# Fitting a nanobody to a loop-rich site on a flavin reductase-like protein

A protein surface made largely of loops poses a mixed chemical problem: greasy side chains can be covered, but any charge or backbone group buried with them needs a partner to replace water. The site studied here, on a bacterial flavin reductase-like domain-containing protein, set aromatic rings and prolines among charged residues. The binder was a nanobody that approached it with its CDR2 and CDR3 loops. All structures and binding effects below were computed, and none was measured.

Target sequence: MSVQPVEISKAYRLLQVGSTTMISAKYDGVENVMSAAWVGLAGERKVVAYIGTQAFTRQLVEKSGYFVVQIPVVSQMATVLYAGGRSSADAPDKNDTIPFFYQPEFDLPLVAGCAGWLVCKVMPYPDIQQQHNLFMGDIVAAWSDDRVFRNGHWIFDDAPDELRTVHYVAGGQFYAIGKGSKFDHGPGQD

Starting nanobody: QVQLVESGGGLVQTGGSLRLSCAASGRTSSIALVGWFRQAPGKEREFVSSIFWDVDQTFYANSVKGRFTISRDNAKNTVYLQMNSLKAEDTAVYYCAAQRKGRVYYHSQEKYNYWGQGTQVTVSS

Residues were numbered sequentially along each chain, without an antibody numbering scheme. Every mutation was made in the nanobody, on the best design so far, called the working design.

## Trial 1: position 57

Compared with the starting design, the binder carrying glutamine 57 to phenylalanine showed a large loss of predicted affinity. In CDR2, Gln57 had rested against target Phe101 and Trp117 and hydrogen-bonded to the backbone of target Gly113. Phenylalanine cannot make that bond, but no reliable pose emerged, so the cause remained uncertain. Gln57 stayed.

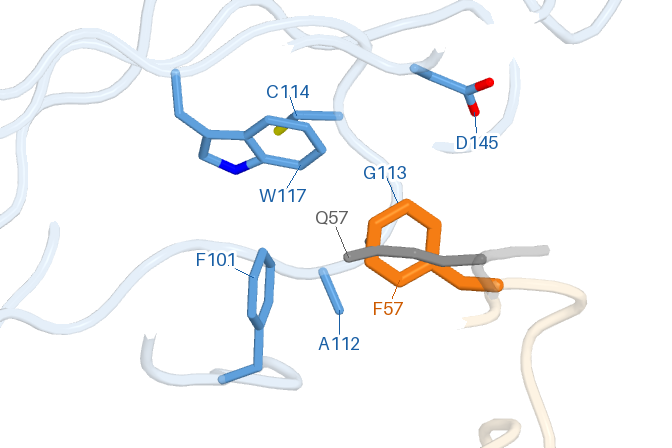
Glutamine 57 to phenylalanine near target Phe101, Gly113 and Trp117, with the old side chain gray, the new one orange and target residues blue. Only one of the repeated predictions is pictured each time, with dashes for its possible hydrogen bonds; the text follows the consensus of the predictions, so the two can differ.

## Trial 2: position 55

With valine 55 to isoleucine, predicted binding went up. Both CDR2 side chains lay against target Pro99 and Ala112, and the extra carbon probably filled this nonpolar patch better. Nearby, binder Gln57 gained hydrogen bonds to target Asp145 and the backbone of target Cys114. Ile55 entered the working design.

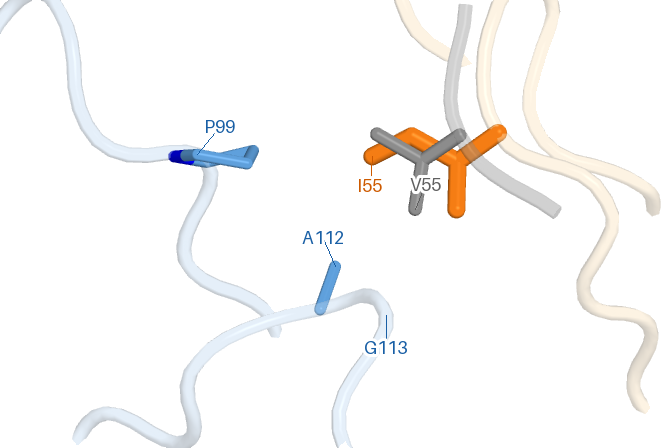
Valine 55 to isoleucine, with target Pro99, Ala112 and Gly113.

## Trial 3: position 107

For the histidine 107 to tyrosine variant, the computed strength of binding grew. In CDR3, histidine had packed against target Pro104, whereas tyrosine covered target Gln103 as well. Aromatic faces sit well on proline rings, and the larger ring plausibly buried more surface. Binder Arg103 also gained contact with target Phe100. Tyr107 was carried forward.

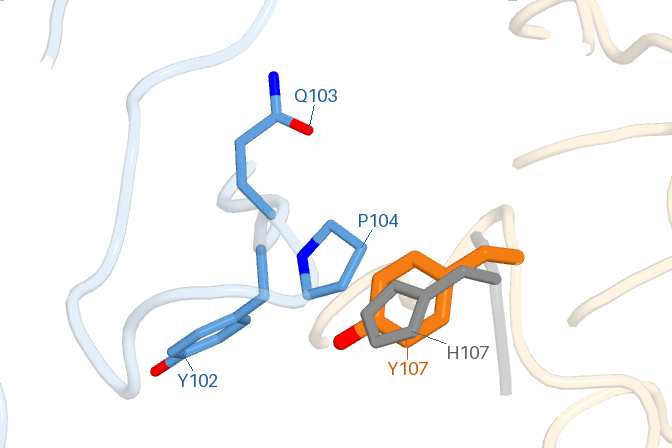
Histidine 107 to tyrosine, with target Tyr102, Gln103 and Pro104.

## Trial 4: position 107

The prediction for tyrosine 107 to asparagine placed it far below the working design. The short amide lost target Gln103 and only grazed Pro104, suggesting that it lacked the reach and surface of the ring. Tyr107 was retained.

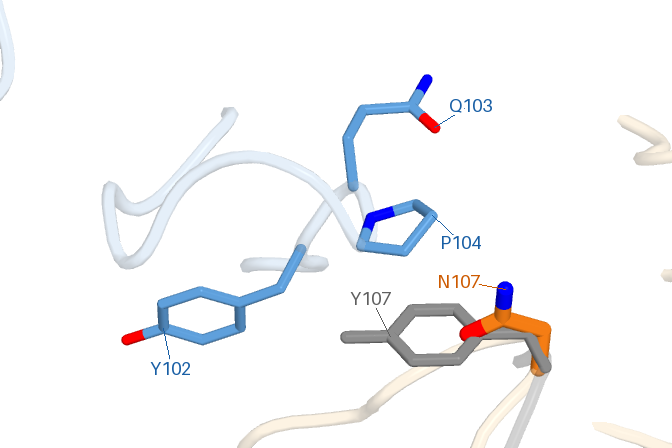
Tyrosine 107 to asparagine, with target Tyr102, Gln103 and Pro104.

## Trial 5: position 107

Relative to the working design, the binder with tyrosine 107 to arginine lost predicted affinity. Arginine still lay on target Pro104 but no longer on Gln103, and binder Arg103 left target Phe100. A long, flexible chain seemed an incomplete substitute for a rigid ring, and tyrosine stayed.

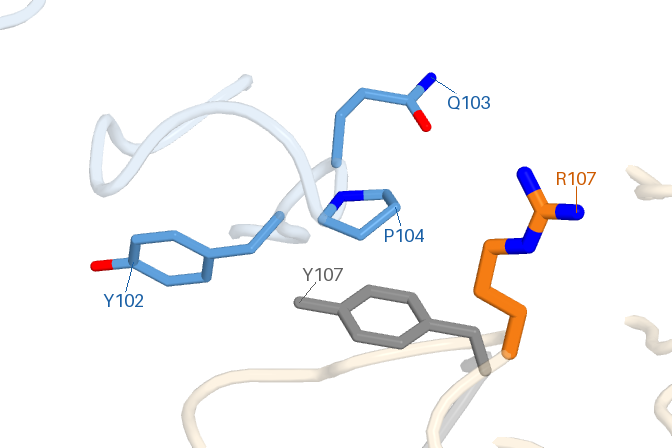
Tyrosine 107 to arginine, with target Tyr102, Gln103 and Pro104.

## Trial 6: position 57

Modelled binding fell steeply with glutamine 57 to serine. Glutamine had hydrogen-bonded to target Asp145 and the backbone of Gly113 and Cys114, while packing against Gly113 and Trp117. Serine merely brushed Gly113. With trial 1, this suggested that the position needed both length and a polar tip. Gln57 was kept.

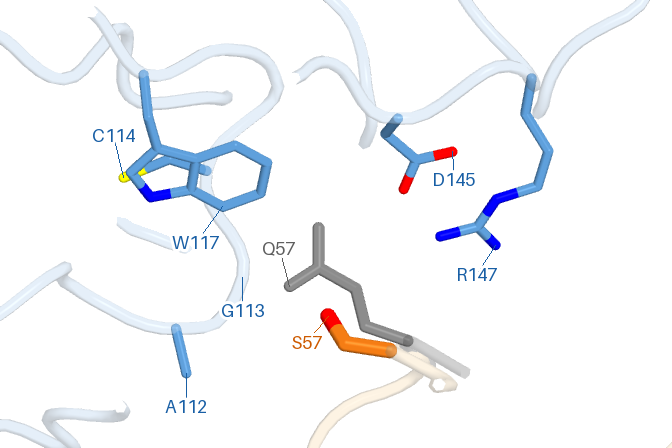
Glutamine 57 to serine, with target Gly113, Cys114, Trp117 and Asp145.

## Trial 7: position 52

For the phenylalanine 52 to aspartate variant, predicted binding strength shrank sharply. The CDR2 ring had covered target Phe101 and Ala112, a nonpolar surface where a carboxylate would be costly to bury. That explanation was tentative, because the variant gave no trustworthy pose. Phe52 remained.

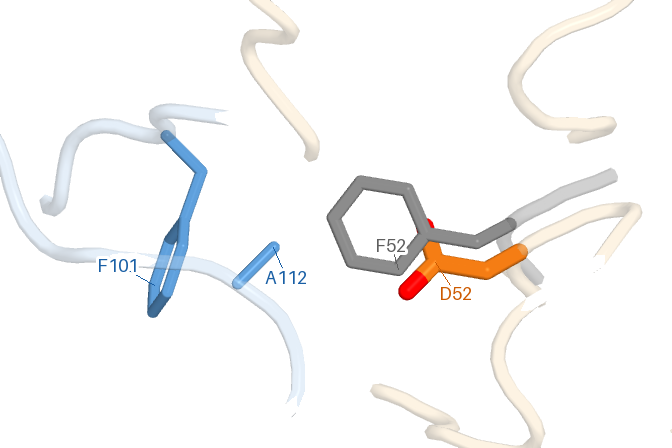
Phenylalanine 52 to aspartate, with target Phe101 and Ala112.

## Trial 8: position 105

The calculation put tyrosine 105 to asparagine below the working design. In CDR3, Tyr105 had packed against target Tyr102, while asparagine held no lasting contact with the target. A new contact between binder Arg103 and target Asn95 apparently did not make up for the lost ring. Tyr105 stayed.

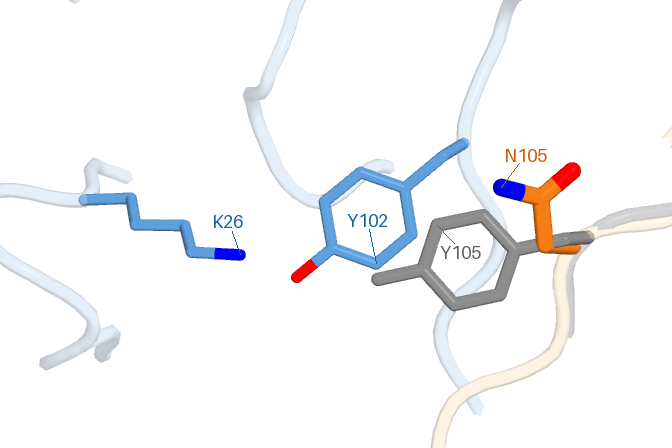
Tyrosine 105 to asparagine, with target Lys26 and Tyr102.

## Trial 9: position 105

Against the working design, tyrosine 105 to threonine brought a large loss of predicted affinity. Threonine scarcely reached target Tyr102, again pointing to the value of ring-to-ring packing. The contacts did not explain why it fared worse than asparagine. Tyr105 was kept.

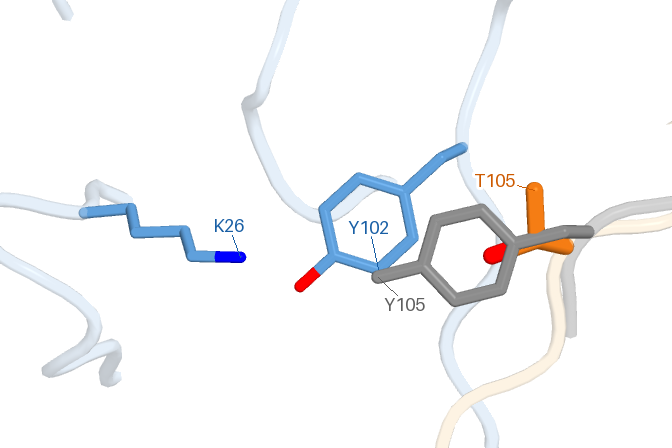
Tyrosine 105 to threonine, with target Lys26 and Tyr102.

## Trial 10: positions 102 and 104

With glycine 102 to leucine and valine 104 to alanine together in CDR3, computed binding rose. Glycine had hardly met target Phe100, whereas leucine formed a backbone-to-backbone hydrogen bond with it and packed against target Thr97 and Pro99. Alanine preserved valine's backbone bonds to target Phe100 and Tyr102 and its contact with Phe101.

Elsewhere, binder Tyr105 gained hydrogen bonds to target Lys26 and Asp107. Binder Gln57 gained contact with target Phe101 as binder Phe52 lost it, and gave up its Gly113 packing and Cys114 bond. This trial alone could not divide the credit, and both mutations joined the working design.

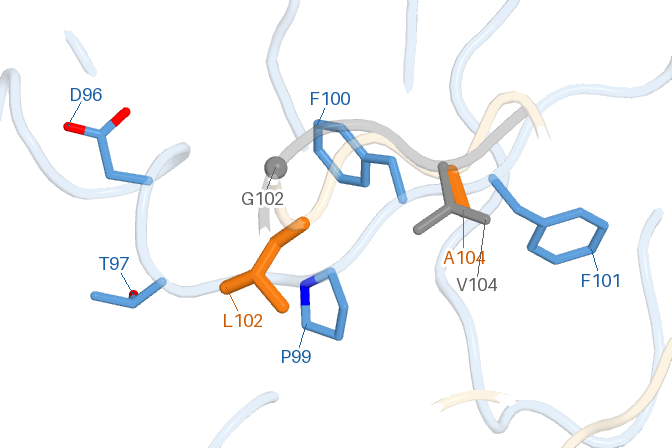
Glycine 102 to leucine and valine 104 to alanine, with target Thr97, Pro99, Phe100 and Phe101.

## Trial 11: position 59

For the phenylalanine 59 to leucine variant, expected binding strength declined. Both CDR2 residues touched target Phe101, so the contacts here did not explain the loss, although a flat ring may fit that partner better. Among several shifts in CDR3, binder Tyr105 lost its bond to target Asp107. Phe59 was retained.

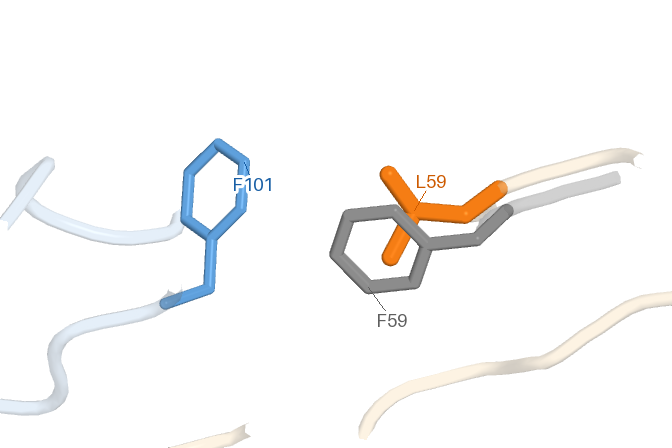
Phenylalanine 59 to leucine, with target Phe101.

## Trial 12: position 102

Returning leucine 102 to glycine placed the binder below the working design in predicted affinity. Packing against target Thr97 and Pro99 disappeared, along with the backbone bond to Phe100 and both hydrogen bonds from binder Tyr105. Because binder Ala104 remained, this isolated a contribution from leucine, which may have steadied the loop as well as adding surface. Leu102 stayed.

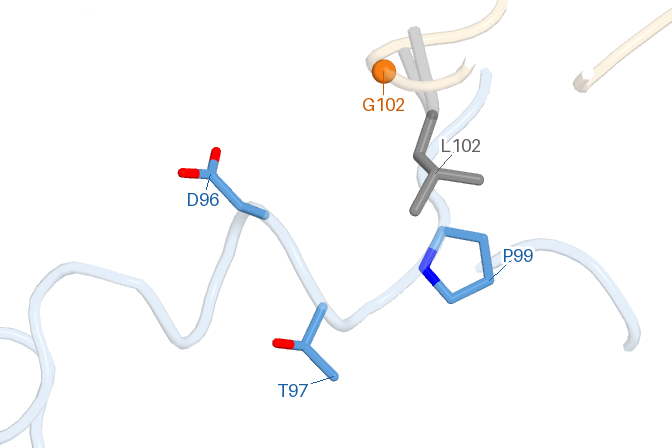
Leucine 102 to glycine, with target Asp96, Thr97 and Pro99.

## Trial 13: position 107

Beside the working design, the binder carrying tyrosine 107 to glutamine showed far lower predicted affinity. Glutamine kept target Pro104 but lost Gln103, and binder Tyr105 lost its bond to target Asp107. Of the residues tried here, only tyrosine packed against both Gln103 and Pro104, which probably explained its advantage. It was kept.

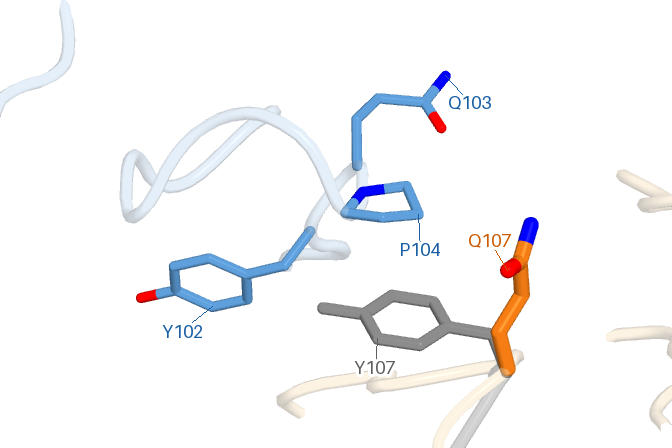
Tyrosine 107 to glutamine, with target Tyr102, Gln103 and Pro104.

## Trial 14: position 103

With arginine 103 to lysine, predicted binding stayed about the same. In CDR3, lysine preserved the salt bridge to target Glu31 and packing against Tyr102. It lost arginine's hydrogen bonds to the backbone of target Asn95 and Ile98 and its packing against Asn95 and Phe100, so those extras appeared to add little. Arg103 remained in the working design.

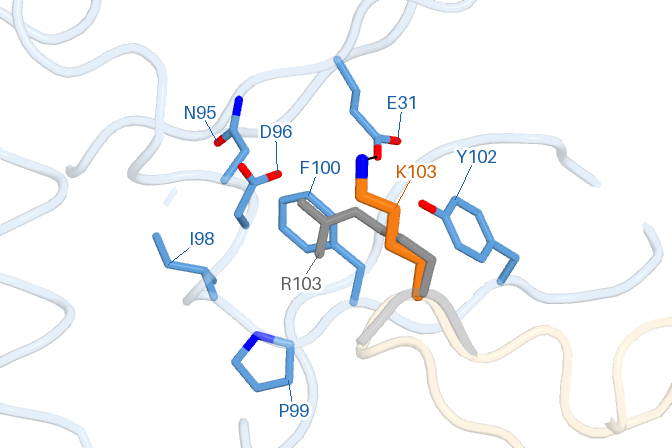
Arginine 103 to lysine, with target Glu31, Asn95, Ile98, Phe100 and Tyr102.

## Trial 15: positions 55 and 105

For the variant combining isoleucine 55 to phenylalanine with tyrosine 105 to phenylalanine, modelled binding weakened. Phe55 kept target Ala112 but traded Pro99 for Gly113. Phe105 still packed against target Tyr102 but, lacking a hydroxyl, lost the bonds to Lys26 and Asp107. Binder Asp56 also lost its salt bridge to target Arg147, although binder Gln57 gained hydrogen bonds. Either mutation could have been responsible, and neither was adopted.

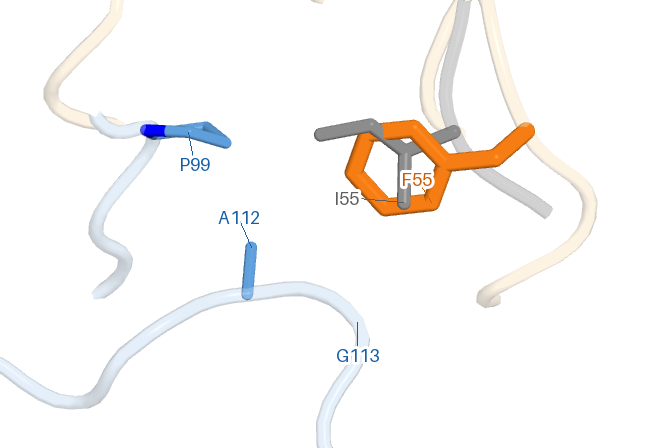
Isoleucine 55 to phenylalanine, with target Pro99, Ala112 and Gly113.

## The resulting design

The best design came from trial 10 and differed from the start at Ile55, Leu102, Ala104 and Tyr107. Its interface was modelled with confidence, and it was predicted to bind far better than the starting nanobody.

Final sequence: QVQLVESGGGLVQTGGSLRLSCAASGRTSSIALVGWFRQAPGKEREFVSSIFWDIDQTFYANSVKGRFTISRDNAKNTVYLQMNSLKAEDTAVYYCAAQRKLRAYYYSQEKYNYWGQGTQVTVSS

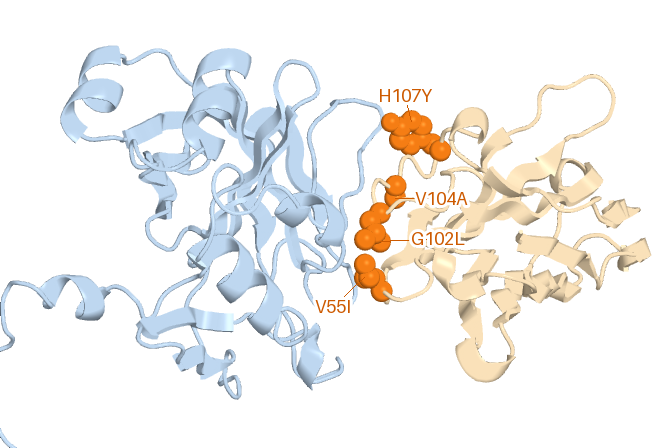
The final complex, with the target pale blue, the binder pale orange and side chains that differ from the start as orange spheres.

## What the target wanted

In CDR2, the predictions favored phenylalanine at 52 and 59 and isoleucine at 55, over the nonpolar patch of target Pro99, Phe101 and Ala112. Position 57 did best with glutamine, long and polar enough to bond to the target backbone. Binder Asp56 paired with target Arg147 but was never varied.

In CDR3, they favored leucine at 102 against target Thr97 and Pro99, and tyrosines at 105 and 107 against the target stretch from Tyr102 to Pro104. Either arginine or lysine served at 103, opposite target Glu31. Position 104 bonded through its backbone, and alanine sufficed alongside Leu102.

The predictions argued against aspartate at 52, a ring or a short side chain at 57, leucine at 59, glycine at 102, and replacing either tyrosine with a small or flexible polar residue.